Interviewer: How does a small helical protein hold on to a surface where greasy side chains lie among charged arginines? That is the problem posed by this site on a 4Fe-4S ferredoxin, an iron-sulfur binding protein from Methanotrichaceae.

The target sequence is MKGTEEGLLRILAVDEDECIGCRACSNLWPEISAAVGLSDRGAKRTIRFPRSIEEFEARIAEGLVEACPTGAISFGLADELPGEESFALTFEMVRCRICGRPFATKKEMEYIRDRLPEPVQARGSAASWMDLCTGCRQDVGRNAAARGLIVARSWPRR

The starting binder, a minibinder of 64 residues, is SELKEELKEFLKFLKKMVSPRHSELRDAIEDLIDEVDEIETEEELDELMDMVIEVAKEVMDVNQ

Co-folded model of the target and the binder:
């Protein structure tokens, strides 16, 4: 009669092939953690997900699905945990060409490059804005005027 | 027209990368999406592409 709800766990699933490691989900739900590890082999971002979500947080689970830009997050029901209480995905990071600071995952940048229309991509400077961190982009670029333009043109209201 | 669709799809992707708490940025992206089909001249298209670049930079900034 009520077997689907009784004794069932809400299981968070992340498709490893679809997930780009952008950590948008961790901004929405702090139980998802993201950390950067540095070693002589490079920088990696590790995102750790809870395996299950408590019933009182079901609305957050739906928000996570919608917030994932690649559709990698889903949830389902199970009568027991399919493994340990949490799981992790690890992503290689790219480093700023100027200062060497890691600022994004490799998959994230590849995904953006693949989706950025070719005419838009060609408009960038020779130094490419996509391989610089925020601080270095501001040093070599002039983002303040363009940011003001976006606010002035798009902001006044809907 | 094929470029316009690519621009809209890219802007939709960018909007999803932005946390709902950054409502100003999300609203700005939505406004750009709405304006894509209204573009008629090459000058307007060039301005849109420049704005798409600046929005992409801001999205990456809030996600760092």
């Amino acid at each position: 009669m009520k077997g689907t709800e009784e004794g069932l766990l809400r299981i968070l699933a992340v498709d490893e092939d679809e997930c780009i490691g952008c950590r948008a989900c961790s901004n929405l739900w702090p139980e998802i953690s993201a950390a950067v590890g540095l070693s002589d082999r490079g920088a990696k971002r590790t995102i750790r997900f809870p395996r299950s979500i408590e019933e009182f947080e079901a609305r957050i689970a739906e928000g996570l699905v919608e917030a994932c830009p690649t559709g990698a997050i889903s949830f389902g029901l199970a009568d027991e945990l399919p493994g340990e209480e949490s799981f992790a995905l690890t992503f290689e990071m790219v480093r700023c060409r100027i200062c060497g600071r890691p600022f994004a995952t490799k998959k994230e940048m590849e995904y953006i490059r693949d989706r950025l229309p070719e005419p838009v991509q060609a408009r960038g400077s020779a130094a490419s804005w996509m391989d610089l961190c925020t601080g270095c982009r501001q040093d070599v670029g002039r983002n303040a005027a363009a940011r003001g333009l976006i606010v002035a043109r798009s902001w006044p209201r809907r | 027209s094929e470029l316009k669709e690519e621009l809209k799809e890219f802007l939709k992707f960018l909007k999803k990368m932005v946390s709902p708490r950054h409502s100003e940025l999300r609203d700005a992206i939505e406004d750009l999406i709405d304006e894509v089909d209204e573009i008629e001249t090459e000058e307007e298209l060039d301005e849109l592409m420049d704005m798409v670049i600046e929005v992409a930079k801001e999205v990456m900034d809030v996600n760092q």

Designer: It has to cover the nonpolar patches while giving the charges partners. All the structures and binding effects here are computed predictions, with no experimental measurements behind them. The binder starts with its first and third helices against the target, and each round mutates the running best.

Interviewer: What is the expected effect of glutamate 6 to lysine with glutamate 47 to glutamine?

Designer: Essentially none, so neither is kept. In the first helix, Lys6 lies against the target's Pro117 just as glutamate does. In the third, Gln47 picks up the target's Trp155, but the binder's Ile53 loses the target's Trp129.

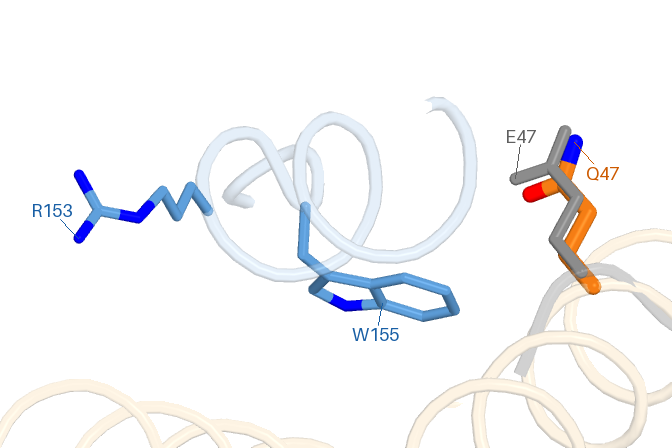
Glutamate 47 to glutamine near the target's Arg153 and Trp155, with the old side chain gray, the new one orange and target residues blue. These views use one predicted model apiece and draw its polar contacts as dashes; some don't hold up in repeat predictions, and the text doesn't count them.

Interviewer: Would glutamate 24 to arginine with glutamate 47 to aspartate strengthen the grip?

Designer: No, predicted binding stays roughly where it is, and both are dropped. Neither position holds a lasting contact with the target, before or after.

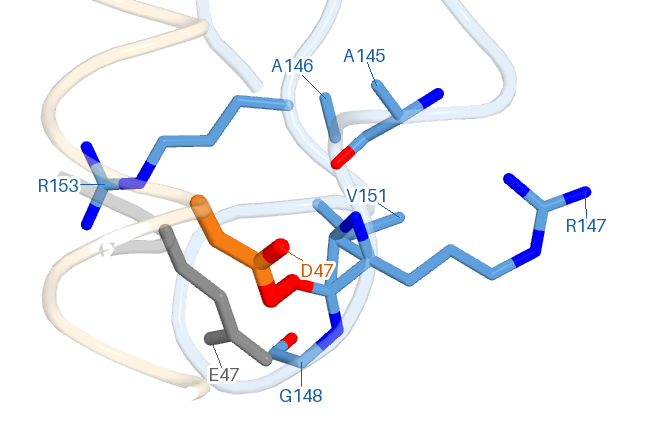
Glutamate 47 to aspartate, with the target's Arg147, Val151 and Arg153.

Interviewer: What is your verdict on leucine 32 to tyrosine with aspartate 61 to serine?

Designer: Neutral; predicted binding is flat, and neither is kept. Tyr32, in the second helix, newly hydrogen-bonds to the target's Ile150 backbone and touches its Arg153. Ser61 retains the target's Thr134 but swaps a salt bridge with its Arg137 for a hydrogen bond. Gain and loss may cancel.

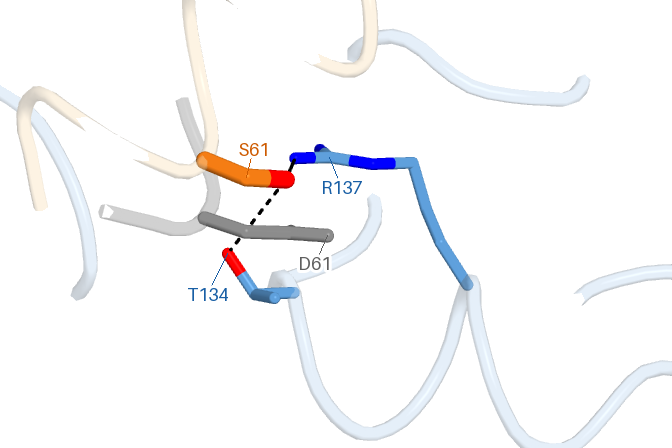
Aspartate 61 to serine, with the target's Thr134 and Arg137.

Interviewer: What should serine 19 to glutamate with aspartate 31 to glutamate do?

Designer: They are expected to have no real effect, so the running best stands. The loop serine only grazes the target's Asn27, whereas the longer Glu19 hydrogen-bonds to it, to no evident benefit. Position 31 stays out of contact.

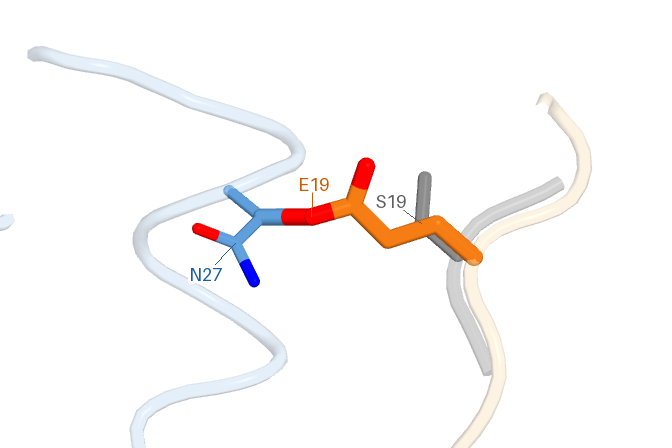
Serine 19 to glutamate, with the target's Asn27.

Interviewer: Would glutamate 47 to aspartate alone tighten the hold?

Designer: No, the prediction hardly moves, and it is dropped. The shorter acid merely brushes the target's Arg153, and glutamate has no stable partner to lose.

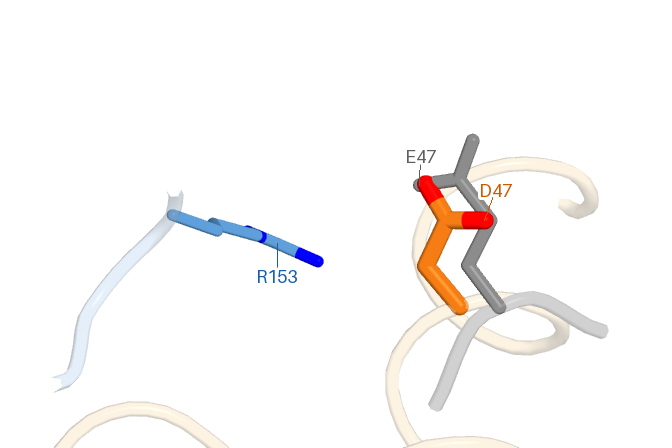
Glutamate 47 to aspartate, with the target's Arg153.

Interviewer: How do you judge methionine 51 to glutamine with isoleucine 53 to leucine?

Designer: Favourable; predicted binding goes up, and this becomes the running best. Gln51 gives up methionine's contact with the target's Arg153. Leu53 meets the same target residues as isoleucine, Val120, Arg123 and Trp129, while the binder's Val52 now reaches Val120. Leucine branches farther from the backbone and may seat the helix better, though the mutations aren't separated.

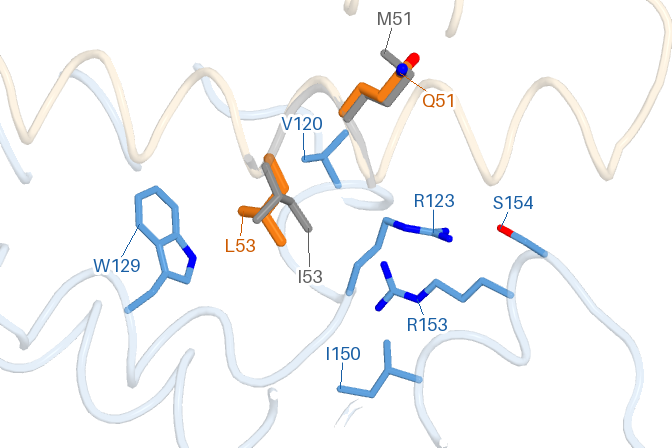
Isoleucine 53 to leucine and methionine 51 to glutamine, with the target's Val120, Arg123, Trp129 and Arg153.

Interviewer: What do you expect from phenylalanine 10 to lysine?

Designer: It is expected to diminish binding greatly, and is rejected. The ring, in the first helix, covers the target's Ile112, Arg115, Leu116 and Pro117. Lysine keeps only Arg115 and Pro117, the binder shifts, and its Leu3, Glu6 and Phe13 lose contacts. A flexible positive side chain is presumably a poor cover for a greasy patch beside an arginine.

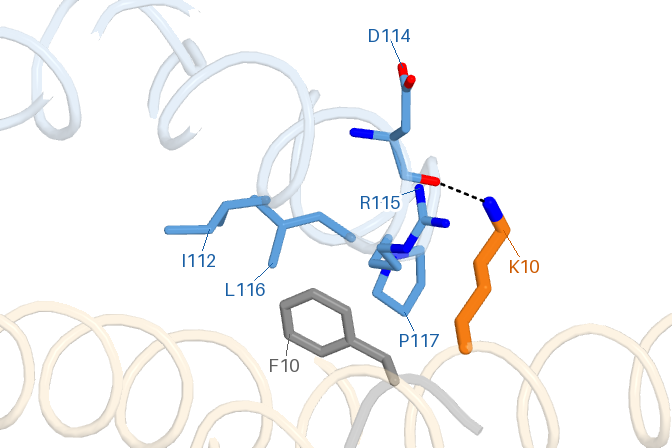
Phenylalanine 10 to lysine, with the target's Ile112, Arg115, Leu116 and Pro117.

Interviewer: Would phenylalanine 10 to isoleucine with phenylalanine 13 to tyrosine strengthen the grip?

Designer: No, the modelled grip weakens, so both phenylalanines stay. Ile10 loses the target's Ile112 and Pro117. Tyr13 keeps the target's Tyr111 and gains Arg115, but leaves Pro69 and Ile112. Position 10 may need breadth as well as greasiness, although the added hydroxyl at 13 could share the blame.

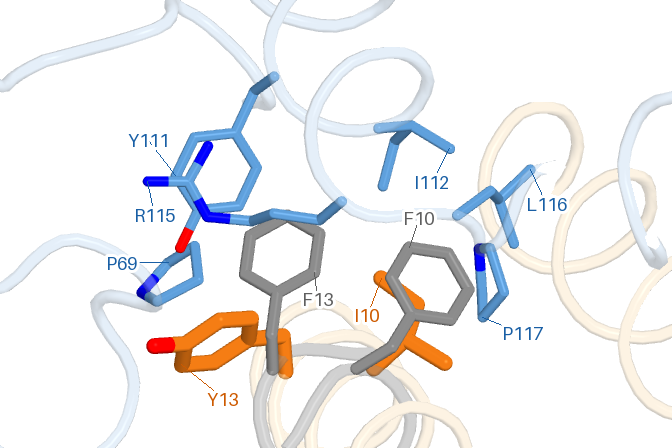
Phenylalanine 10 to isoleucine and phenylalanine 13 to tyrosine, with the target's Pro69, Tyr111, Ile112 and Pro117.

Interviewer: Your verdict on aspartate 46 to serine with leucine 53 to phenylalanine?

Designer: Unfavourable; predicted binding goes down, and both are discarded. Ser46 replaces a salt bridge to the target's Arg123 with a hydrogen bond. Phe53 keeps the target's Val120 and Trp129 but trades Arg123 for Gly124. Both loosen ties to the same arginine, which may explain the decline.

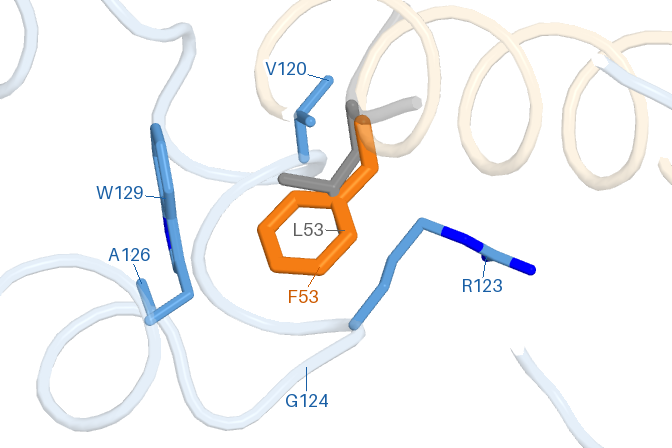
Leucine 53 to phenylalanine, with the target's Val120, Arg123, Gly124 and Trp129.

Interviewer: What is expected of methionine 17 to phenylalanine with lysine 57 to isoleucine?

Designer: Little change, so neither is adopted. Phe17 stays on the target's Pro69 and exchanges Ile112 for Ile20 and Cys22, while the binder's Phe10 and Phe13 each lose a contact. Ile57 lies against the target's Trp129 and Arg137 as lysine does, suggesting that lysine contributes mainly its carbon chain.

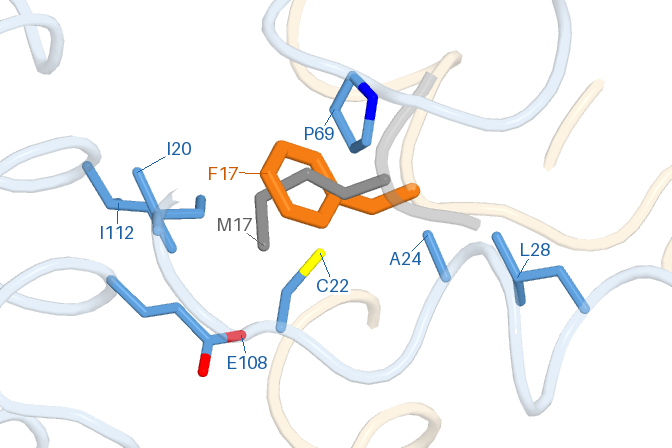
Methionine 17 to phenylalanine, with the target's Ile20, Cys22, Pro69 and Ile112.

Interviewer: Would valine 52 to leucine with methionine 60 to phenylalanine strengthen binding?

Designer: No, predicted binding is about level, and the running best stands. Leu52 only skims the target's Val120, where valine rests against it. Phe60 covers the same target residues as methionine, Met109, Ile112 and Trp129, so the ring finds no new partner.

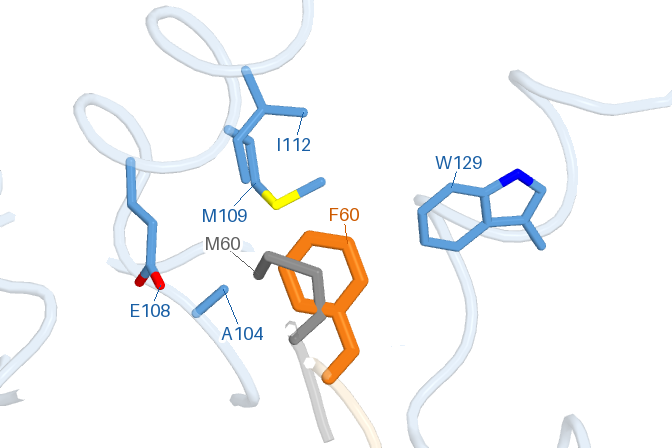
Methionine 60 to phenylalanine, with the target's Met109, Ile112 and Trp129.

Interviewer: How do you rate aspartate 50 to asparagine with alanine 56 to glutamate?

Designer: Unfavourable; predicted binding falls, and neither is kept. Asn50 reduces a salt bridge with the target's Arg123 to a hydrogen bond. Glu56 gains a salt bridge with the target's Arg137 but brings charge against its Trp129, and the binder's Val52 and Lys57 lose nonpolar contacts. Either mutation could be responsible.

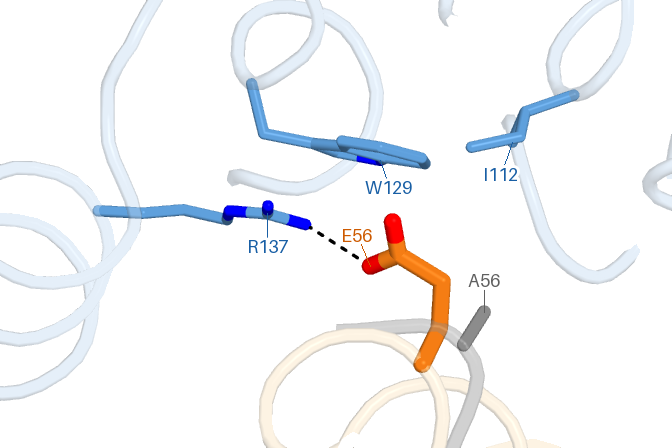
Alanine 56 to glutamate, with the target's Ile112, Trp129 and Arg137.

Interviewer: What is the expected effect of asparagine 63 to methionine?

Designer: Nothing appreciable, so asparagine stays. At the end of the third helix, it makes only glancing contacts. Methionine reaches the target's Glu108 and Ile112, and its backbone hydrogen-bonds to the target's Arg23. The contacts don't explain why this fails to help.

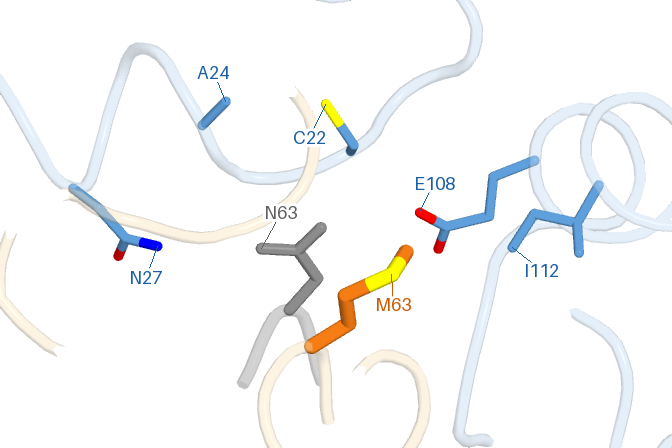
Asparagine 63 to methionine, with the target's Glu108 and Ile112.

Interviewer: Would glutamine 64 to glutamate improve the grip?

Designer: No, the modelled grip is much the same, and glutamine remains. This terminal residue gains a salt bridge to the target's Arg101 and keeps its Phe103 contact and Thr134 hydrogen bonds, but loses a backbone hydrogen bond to the target's Arg23. That looks like an even trade.

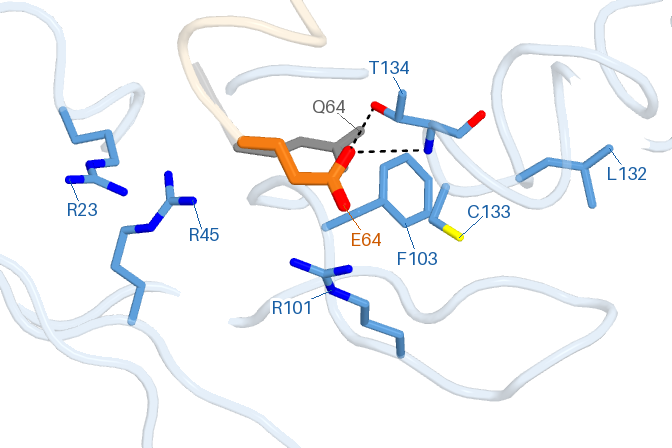
Glutamine 64 to glutamate, with the target's Arg23, Arg101, Phe103 and Thr134.

Interviewer: What verdict would you give valine 62 to lysine?

Designer: Neutral; predicted binding is flat, and it is dropped. Neither side chain at this third-helix position engages the target, so the added charge probably just meets water.

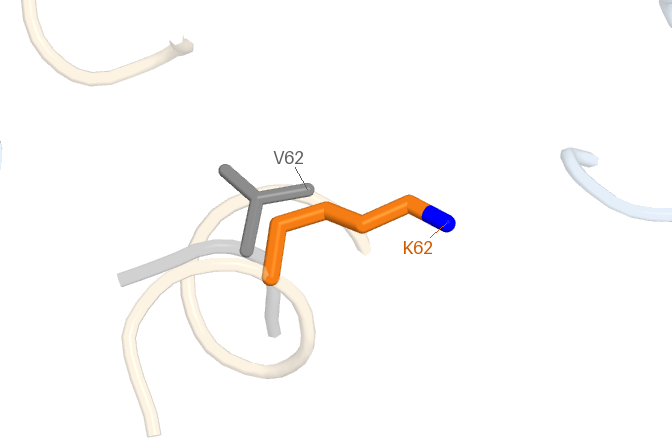
Valine 62 to lysine, with no target residue close enough to draw.

Interviewer: What should leucine 53 to valine with asparagine 63 to glycine do?

Designer: They are expected to diminish binding, and are rejected. The shorter Val53 loses the target's Arg123 and scarcely reaches its Val120 and Trp129. Gly63 has only a faint contact with the target's Arg23, and the binder's Gln64 loses its hydrogen bond there. An underfilled space at 53 is plausible, but glycine may also loosen the helix end.

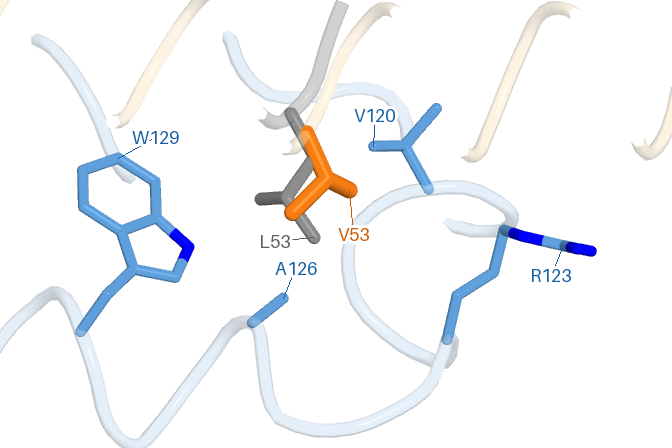
Leucine 53 to valine, with the target's Val120, Arg123, Ala126 and Trp129.

Interviewer: Would leucine 53 to alanine with lysine 57 to glutamine strengthen the hold?

Designer: No, the predicted hold weakens, so the running best stands. Gln57 keeps lysine's contacts and adds a hydrogen bond to the target's Arg137. Ala53 only grazes the target's Val120 and Trp129, so the missing leucine is the likelier cause.

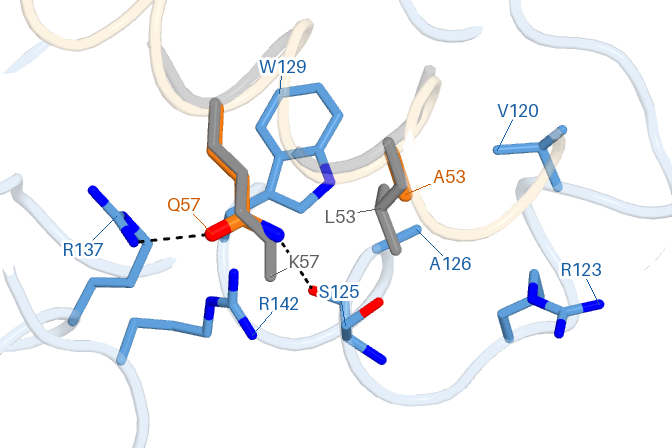
Lysine 57 to glutamine and leucine 53 to alanine, with the target's Val120, Trp129 and Arg137.

Interviewer: And your verdict on methionine 49 to alanine?

Designer: Favourable; predicted binding rises, giving a new running best. Alanine still touches the target's Pro119, Val120 and Arg123. The binder's Leu7 and Leu45 gain the target's Pro117 and Pro119 respectively, though a few contacts lapse elsewhere. The small side chain perhaps lets the third helix settle closer.

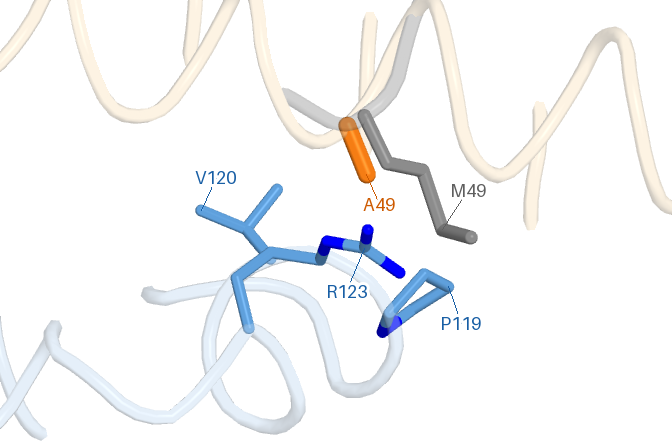
Methionine 49 to alanine, with the target's Pro119, Val120 and Arg123.

Interviewer: What is the expected effect of alanine 28 to threonine with alanine 56 to leucine?

Designer: They are expected to enhance binding, and both are carried forward. Thr28, in the second helix, loses alanine's contact with the target's Trp155. Leu56 spans the target's Ile112 and Trp129, where alanine reaches only the tryptophan. Filling that nonpolar gap is the likelier source of the gain, though leucine isn't tried alone.

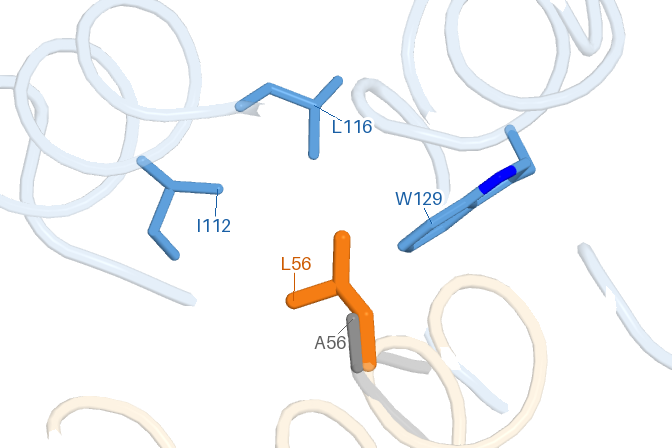
Alanine 56 to leucine, with the target's Ile112, Leu116 and Trp129.

Interviewer: Which design is best overall?

Designer: That one, which carries Thr28, Ala49, Gln51, Leu53 and Leu56. Its predicted binding is far better than the start's, and its interface is modelled with confidence.

Its sequence is SELKEELKEFLKFLKKMVSPRHSELRDTIEDLIDEVDEIETEEELDELADQVLEVLKEVMDVNQ

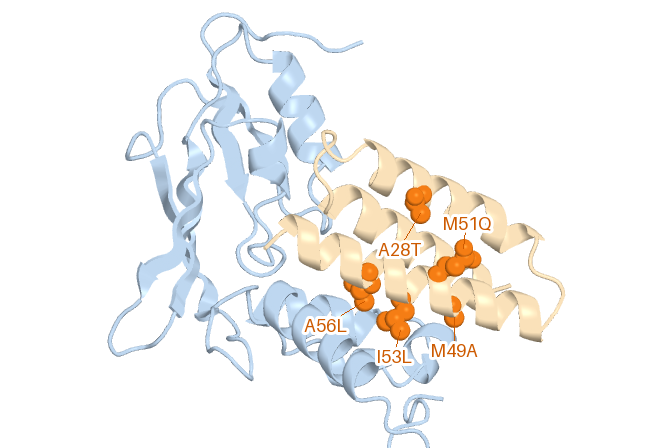
The whole final complex, with the target pale blue, the binder pale orange and the side chains that differ from the start as orange spheres.

Interviewer: So what does this target want from a binder?

Designer: The predictions favour nonpolar side chains sized to each spot. On the binder's first helix, that means Phe10 over the target's Ile112, Leu116 and Pro117, with Phe13 alongside. On the third, it means a small Ala49 against the target's Pro119 and Val120, Leu53 between its Val120 and Trp129, and Leu56 between its Ile112 and Trp129. Position 60 accepts methionine or phenylalanine. The binder's Asp46 and Asp50 seem worth keeping for the target's Arg123, though each is only replaced alongside another mutation.

The predictions argue most strongly against lysine at binder position 10 and, less cleanly, against isoleucine there, a smaller or aromatic residue at 53, and glutamate at 56. Extra polar contacts from edge positions such as 19 and 64 bring no predicted gain.